The target was serine/threonine-protein phosphatase 2 from Rhodobacterales. Its site was a surface of helices and loops, with aromatic and aliphatic side chains set among charged ones.

Target sequence: MLSSLLKRFNRPAAFSTPDPNTPVCIIGDVHGCIAQLEKMLFQVPQDHRVILVGDYVDRGEHSAEVLRLVSERSDFTCLKGNHEQMLLKFLNDPTSHGPRWLRYGGLQTLSSFGVRGVRSEMNDAELQDCRDRLEDVMGQDMRRWLEQLPTSDLSGNVLVTHAGADPNVPVDQQKEETLIWGHPSFQKSDRSDGVWVVHGHTIVDAPSAKRGRIAVDTGAFATGTLSAVCLDGSEPRFVSVAH

Starting minibinder, 68 residues: SLKEELEELLEEMYKKGITFYDMEDEIEEFFKEKGLEKEFEDFLDNDLNAISWQALEKFAERVIEEFD

This is the structural model for those sequences.
Amino acid sequence: MLSSLLKRFNRPAAFSTPDPNTPVCIIGDVHGCIAQLEKMLFQVPQDHRVILVGDYVDRGEHSAEVLRLVSERSDFTCLKGNHEQMLLKFLNDPTSHGPRWLRYGGLQTLSSFGVRGVRSEMNDAELQDCRDRLEDVMGQDMRRWLEQLPTSDLSGNVLVTHAGADPNVPVDQQKEETLIWGHPSFQKSDRSDGVWVVHGHTIVDAPSAKRGRIAVDTGAFATGTLSAVCLDGSEPRFVSVAH
Amino acid sequence: SLKEELEELLEEMYKKGITFYDMEDEIEEFFKEKGLEKEFEDFLDNDLNAISWQALEKFAERVIEEFD
């Protein structure tokens, strides 16, 4: 009896059920998968606010269409992913940032905007020309939309980010770089404040909710499966759609 | 071990406030100096999670098993 009571007092804080202030549906990394995104949005309950975790572009084939769809919906909360940051870095300084972006799927984004004749190995002049053509087709409104993307959404005991959070830092003191690129302790240490972190970025075989983490990136561009979690104060409900 | 050396490098850079985006160059140089540049490039090209902390740590573990 005493041993059981001591275990209760010494246990880490338990996570209550994820309970946002209003119902939400949180959609994982899209990466140009327009068909799956449309199927997913059809399945979202009308009383749920849509949150997208980031990574709308790169790797998949239809990044431009995904961006046009989500940027026109003022009722969506669209978070910044690391691929949007890489795209913005390319637009700002293509010679410094182009090679890395192109390695991680930027060629597919360029193609989706109709920017043709591009290669993974372009010299400085070619990279600058590529940036200028992309900027012209994309337009200033889309660039501004990308620049203004928030890095987190907090509702009730649910924090939504692209790549997780530092488990030892309060939710309101997180660095944007951590929210976009991740933290080495995120998967190793549980939060002590009872906040659930819903995230993408790291591809998992199936969406999951455990120990204060909800993972929703099932690698749609590679697996064909786009996943989301619906949270309404009851048990988390996962939704997956296939190509 | 190679994993321990990588973990120390990453921890030191993070404590200094170096961003993950900026760390990639240091990580690339680390593997190049160990004679593992080709293996790291193959990892970057083929692993769907290549730019995450979890995948980098698993790569380091796998390389230790193959080249110890």

The binder's helix 2 lay against target R100, Y104 and W181, the loop before helix 4 ran along target H201 to I203, and helix 4 covered target G182 to P184. All structures were computed rather than measured, and each change in binding reflects how a structure prediction model scored that variant's interface. Each variant was made from the best design so far, the incumbent, and compared with it.

## Variant 1: D25G

D25G left predicted binding about unchanged, and the starting design remained the incumbent. In helix 2, D25 had formed a salt bridge with target R100, which glycine only grazed. The bridge seemed dispensable, perhaps because binder E24 also paired with that arginine.

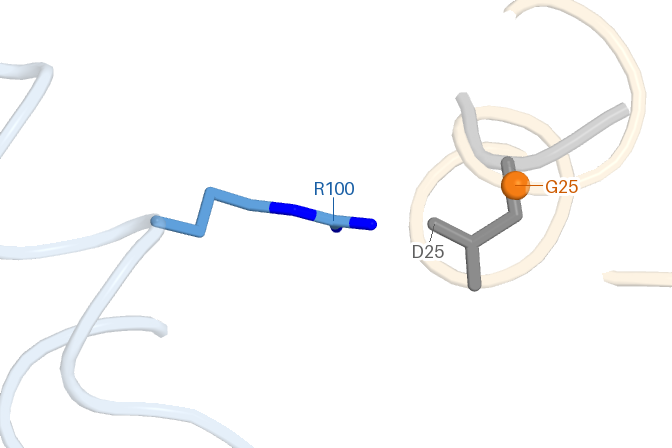
D25G beside target R100, with the old side chain in gray, the new in orange and the target in blue. Throughout, dashed lines are the polar contacts of just the one model drawn; the discussion ignores those that don't recur across predictions.

## Variant 2: Y14T and Y21H

Together, Y14T and Y21H gave a poorer predicted binder and were dropped. In helix 1, Y14 had hydrogen-bonded to target T178 and H183. In helix 2, Y21 had nestled among target K89, H97, R100 and W181, with a hydrogen bond to H97. Shorter side chains might not span those distances, but the variant could not be placed reliably, so its contacts remained uncertain.

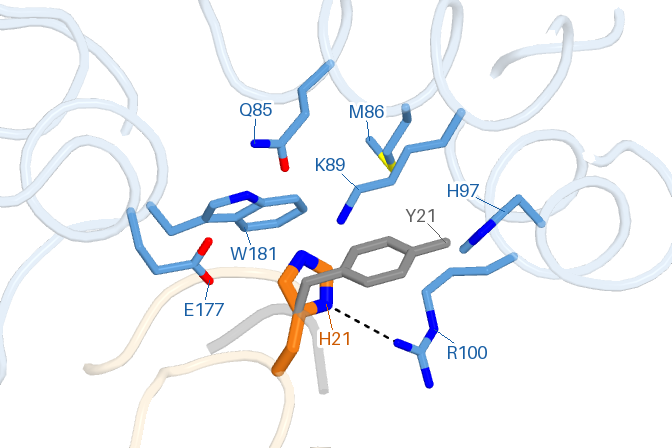
Y21H with target residues including K89, H97, R100 and W181.

## Variant 3: N49W and I51F

N49W with I51F was a predicted loss, and neither was kept. In the binder's loop, N49 had rested on target T202 and I203 and hydrogen-bonded to the I203 backbone. Tryptophan instead lay against target F221, its backbone bonding to R59. Phenylalanine only skimmed target Y104, W181 and H201, all of which I51 had engaged. The larger rings may have fitted this stretch poorly.

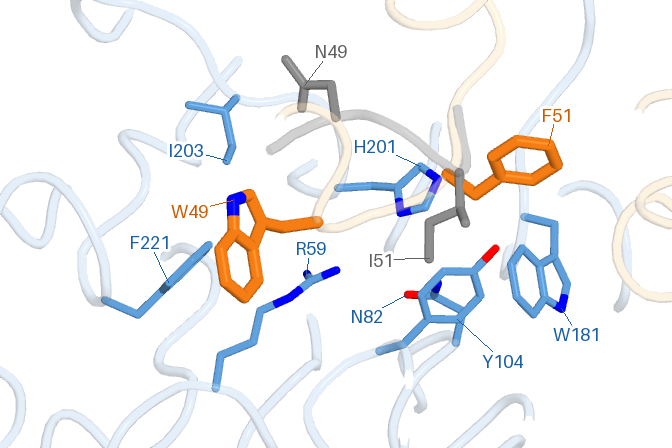
I51F and N49W with target residues including R59, Y104, W181, I203 and F221.

## Variant 4: F20P and W53F

The variant carrying F20P and W53F was predicted to bind better and became the incumbent. At the start of helix 2, a place that often suits proline, P20 lay against target E177 and W181, though without F20's backbone hydrogen bond to E177. In helix 4, F53 still covered target G182, H183 and P184 but lacked tryptophan's hydrogen bond to the G182 backbone. Binder I51 also lost its backbone bond to target H201. These contacts did not readily explain the gain, and neither substitution could be credited alone.

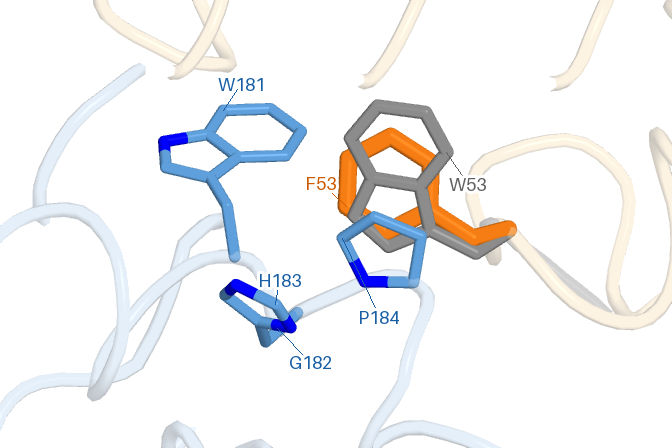
W53F beside target W181, G182, H183 and P184.

## Variant 5: L44K and N49R

L44K and N49R brought a large predicted loss and were discarded. Position 44, in helix 3, made only glancing contact before and after. Arginine at 49 gave up the hold on target T202 and I203 and merely brushed R59, while binder E41 lost its salt bridge to target R103. The missing backbone bond to I203 may have mattered, as may added positive charge near the target's arginines.

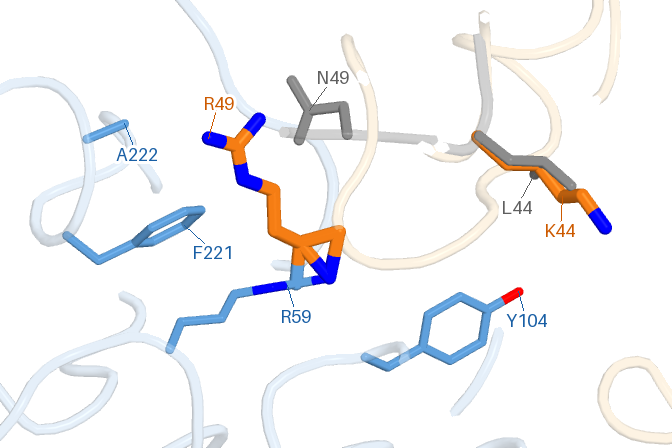
N49R and L44K with target R59, Y104, F221 and A222, the old binder overlaid on the new pose.

## Variant 6: S52T

S52T was superior by the score and was carried forward. The loop serine had scarcely reached target H201 and T202, whereas threonine settled against both. Its extra methyl group probably filled a small gap while preserving a polar hydroxyl.

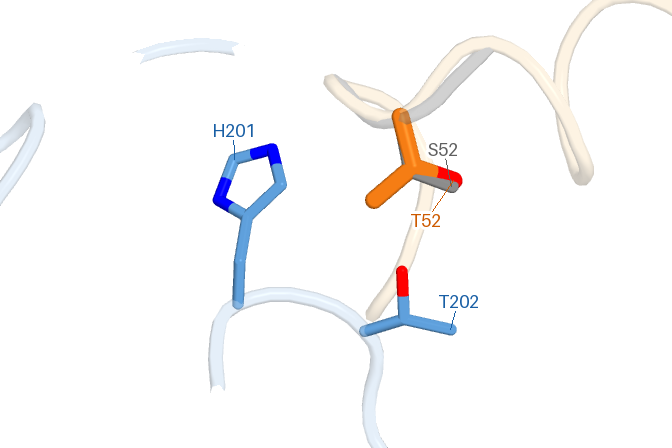
S52T beside target H201 and T202.

## Variant 7: I18M

I18M was predicted to bind worse, so the incumbent stood. Neither residue at this loop position held a lasting contact with the target, but its surroundings shifted. Binder T19 moved from target E177 to W181, Y21 reached target M86, and D25 paired with target R100. Meanwhile, binder E7 lost its salt bridge to target K188, and Y14 its packing against target H183. The effect appeared to be indirect.

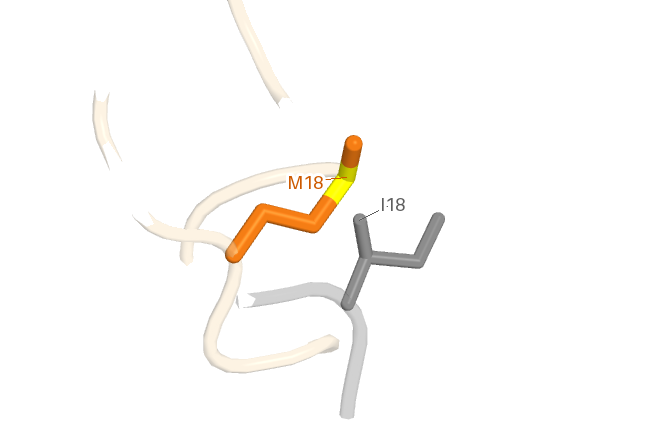
I18M with the old binder overlaid on the new pose and no target residue near enough to draw.

## Variant 8: L10R

L10R made a poorer predicted binder and was not retained. In helix 1, leucine and arginine alike only grazed target P184, and binder D25 gained a salt bridge to target R100. The contacts did not account for the loss, although leucine may have supported the binder's own fold better.

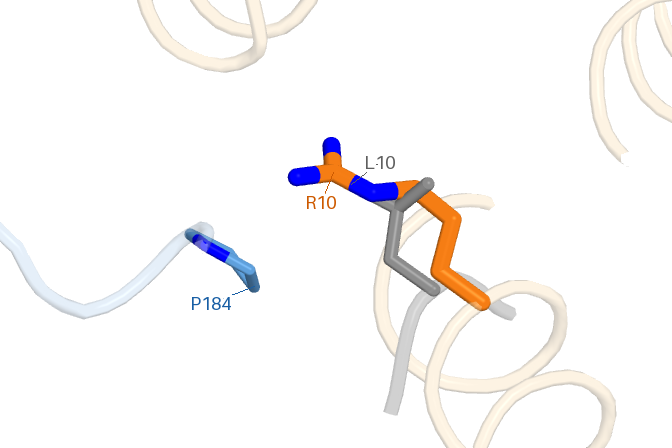
L10R beside target P184.

## Variant 9: N49F and I51F

Combining N49F and I51F was far inferior by the score, and the incumbent was unchanged. F51 lay on target Y104 and W181 as isoleucine had, but F49 found no stable partner and could not donate asparagine's hydrogen bond to target I203. Binder L48 left target F221, and T52 left target T202. New packing by binder E24 and Q54 apparently did not make up for the loosened loop.

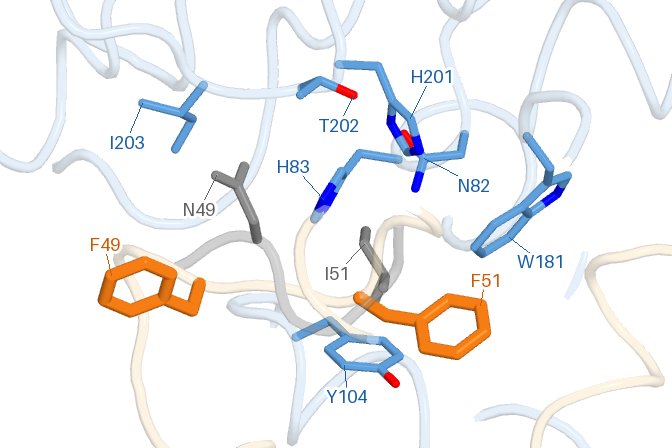
I51F and N49F with target residues including Y104, W181, T202 and I203.

## Variant 10: N49D and F53W

With N49D and F53W, the design was predicted to bind far worse, and both were set aside. Tryptophan restored the hydrogen bond to target G182, but aspartate hardly engaged target H201, T202 or I203, and binder T52 slipped off T202. Aspartate resembles asparagine in shape, yet it is charged and lacks the amide donor. That made it a plausible cause, though it was not tested alone.

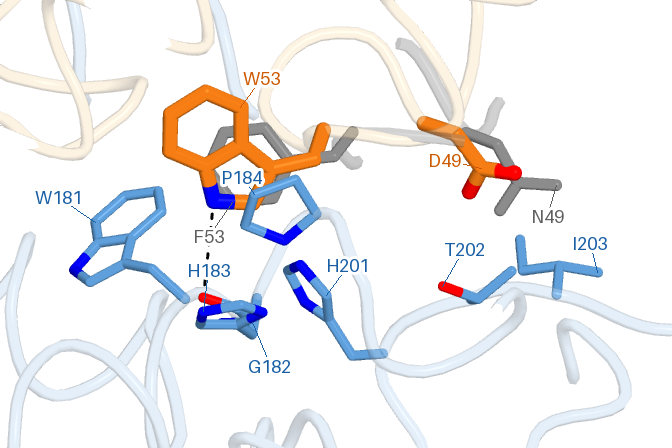
F53W and N49D with target W181 to P184 and H201 to I203.

## Variant 11: I18M and I27L

I18M paired with I27L yielded a predicted gain and became the incumbent. Neither position made sustained contact with the target. Much of the rearrangement seen with I18M alone recurred, including binder T19's move to target W181, and binder E24 now leaned on target Y104. Since I18M alone had been a predicted loss in the same background, I27L made the difference, perhaps by adjusting how helix 2 sat within the binder. Whether it would help without M18 was untested.

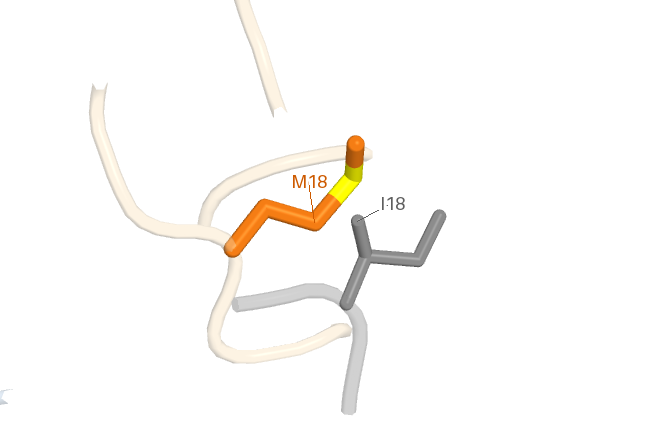
I18M after superposing the old binder on the new pose, with no target residue close enough to show.

## Variant 12: F53S

F53S caused a large predicted loss, so phenylalanine stayed. Its ring had spanned target G182, H183 and P184, while serine reached only P184. Binder E41's salt bridge to target R103 also disappeared, as did I51's backbone bond to target H201, which the incumbent had regained. This patch seemed to need a broad side chain to cover it.

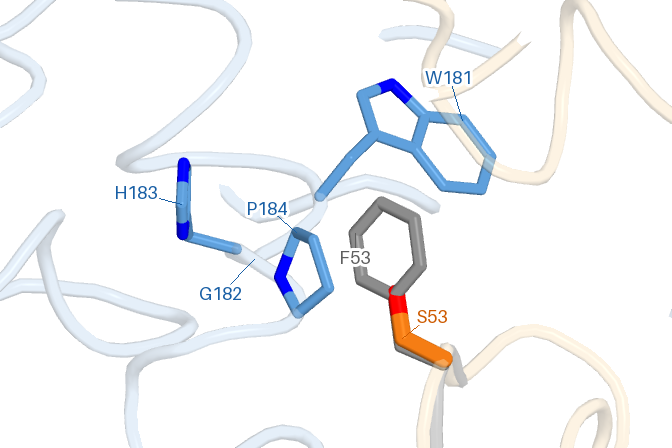
F53S beside target W181, G182, H183 and P184.

## Variant 13: E41W and N49L

E41W and N49L produced a far poorer predicted binder and went no further. In helix 3, tryptophan lay against target R103 in place of glutamate's salt bridge. Leucine, close to asparagine in size but nonpolar, lost the hydrogen bond to target I203, and neighbouring binder L48 came away from target I203 and F221. Either lost polar interaction could have contributed.

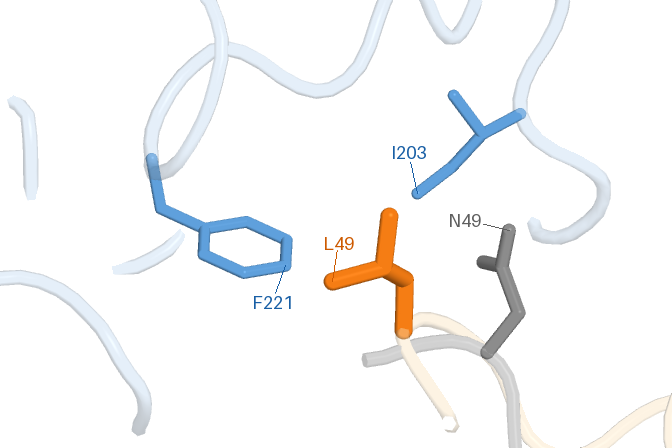
N49L with target I203 and F221, the old binder overlaid on the new pose.

## Variant 14: T19R and I51T

T19R with I51T was inferior by the score and was not adopted. In the loop before helix 2, arginine formed a salt bridge with target E177 but also approached the like charge of target K89. Threonine at 51 kept contact with target Y104 while losing W181 and the backbone bond to H201. Binder P20 also left target W181, and Y21 left target H97. Repulsion and lost packing may have outweighed the new bridge.

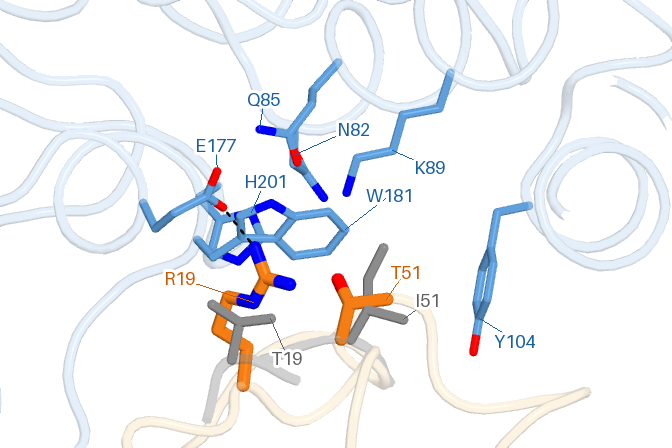
I51T and T19R with target residues including K89, Y104, E177, W181 and H201.

## Variant 15: I51D

I51D was about level by the score, and the incumbent kept its isoleucine. Aspartate gave up packing against target Y104 and W181, but retained the backbone bond to H201 and added a hydrogen bond to target N82. A polar contact apparently compensated for the hydrophobic ones.

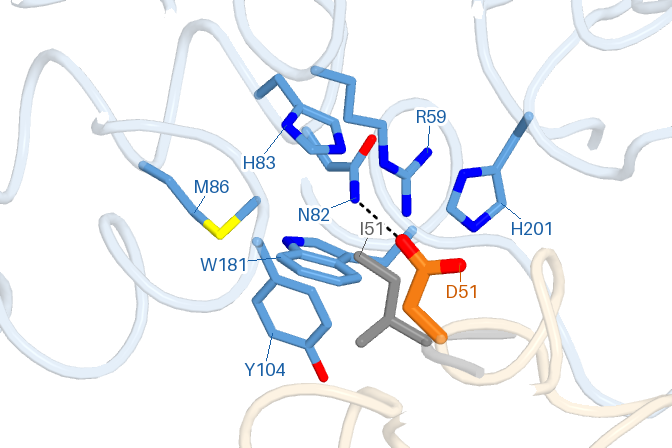
I51D with target residues including N82, Y104, W181 and H201.

## The final design

The best design was variant 11, which carried I18M, F20P, I27L, S52T and W53F. It was predicted to bind far better than the start, and its interface was modelled with confidence.

Final sequence: SLKEELEELLEEMYKKGMTPYDMEDELEEFFKEKGLEKEFEDFLDNDLNAITFQALEKFAERVIEEFD

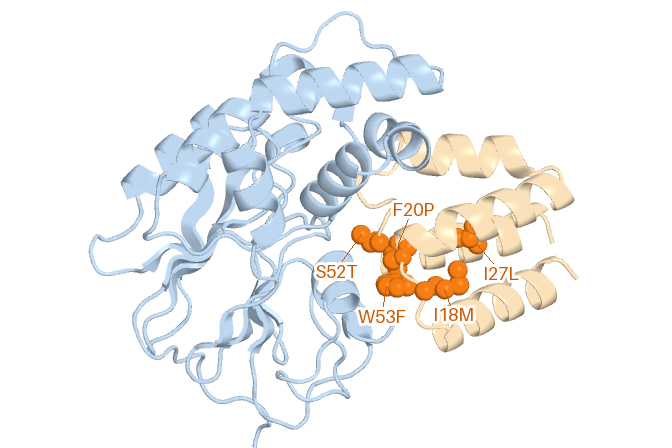
The final complex, with the target in pale blue, the binder in pale orange and side chains changed from the start as orange spheres.

## What the target wanted

The predictions favored an aromatic ring at binder position 53 over target G182 to P184, threonine at 52 against target H201, and asparagine at 49 bonding to the target's I203 backbone. Every variant that replaced N49, whether with an aromatic, aliphatic or charged residue, was predicted to bind worse, although each carried another substitution too. Position 51 was more permissive, accepting either isoleucine's packing or aspartate's hydrogen bonding.

In helix 2, the favored design placed P20 on target W181, Y21 among target M86, K89, H97, R100 and W181, and E24 against target R100 and Y104. Binder E41 and E57 supplied further acidic partners for target R103 and K188, whereas D25 was dispensable when tested. Away from the contact surface, M18 was favored only alongside L27.

The predictions argued against shrinking position 53 to serine, putting arginine at 10, replacing Y14 and Y21 together with smaller residues and, across the most variants, giving up the amide at 49.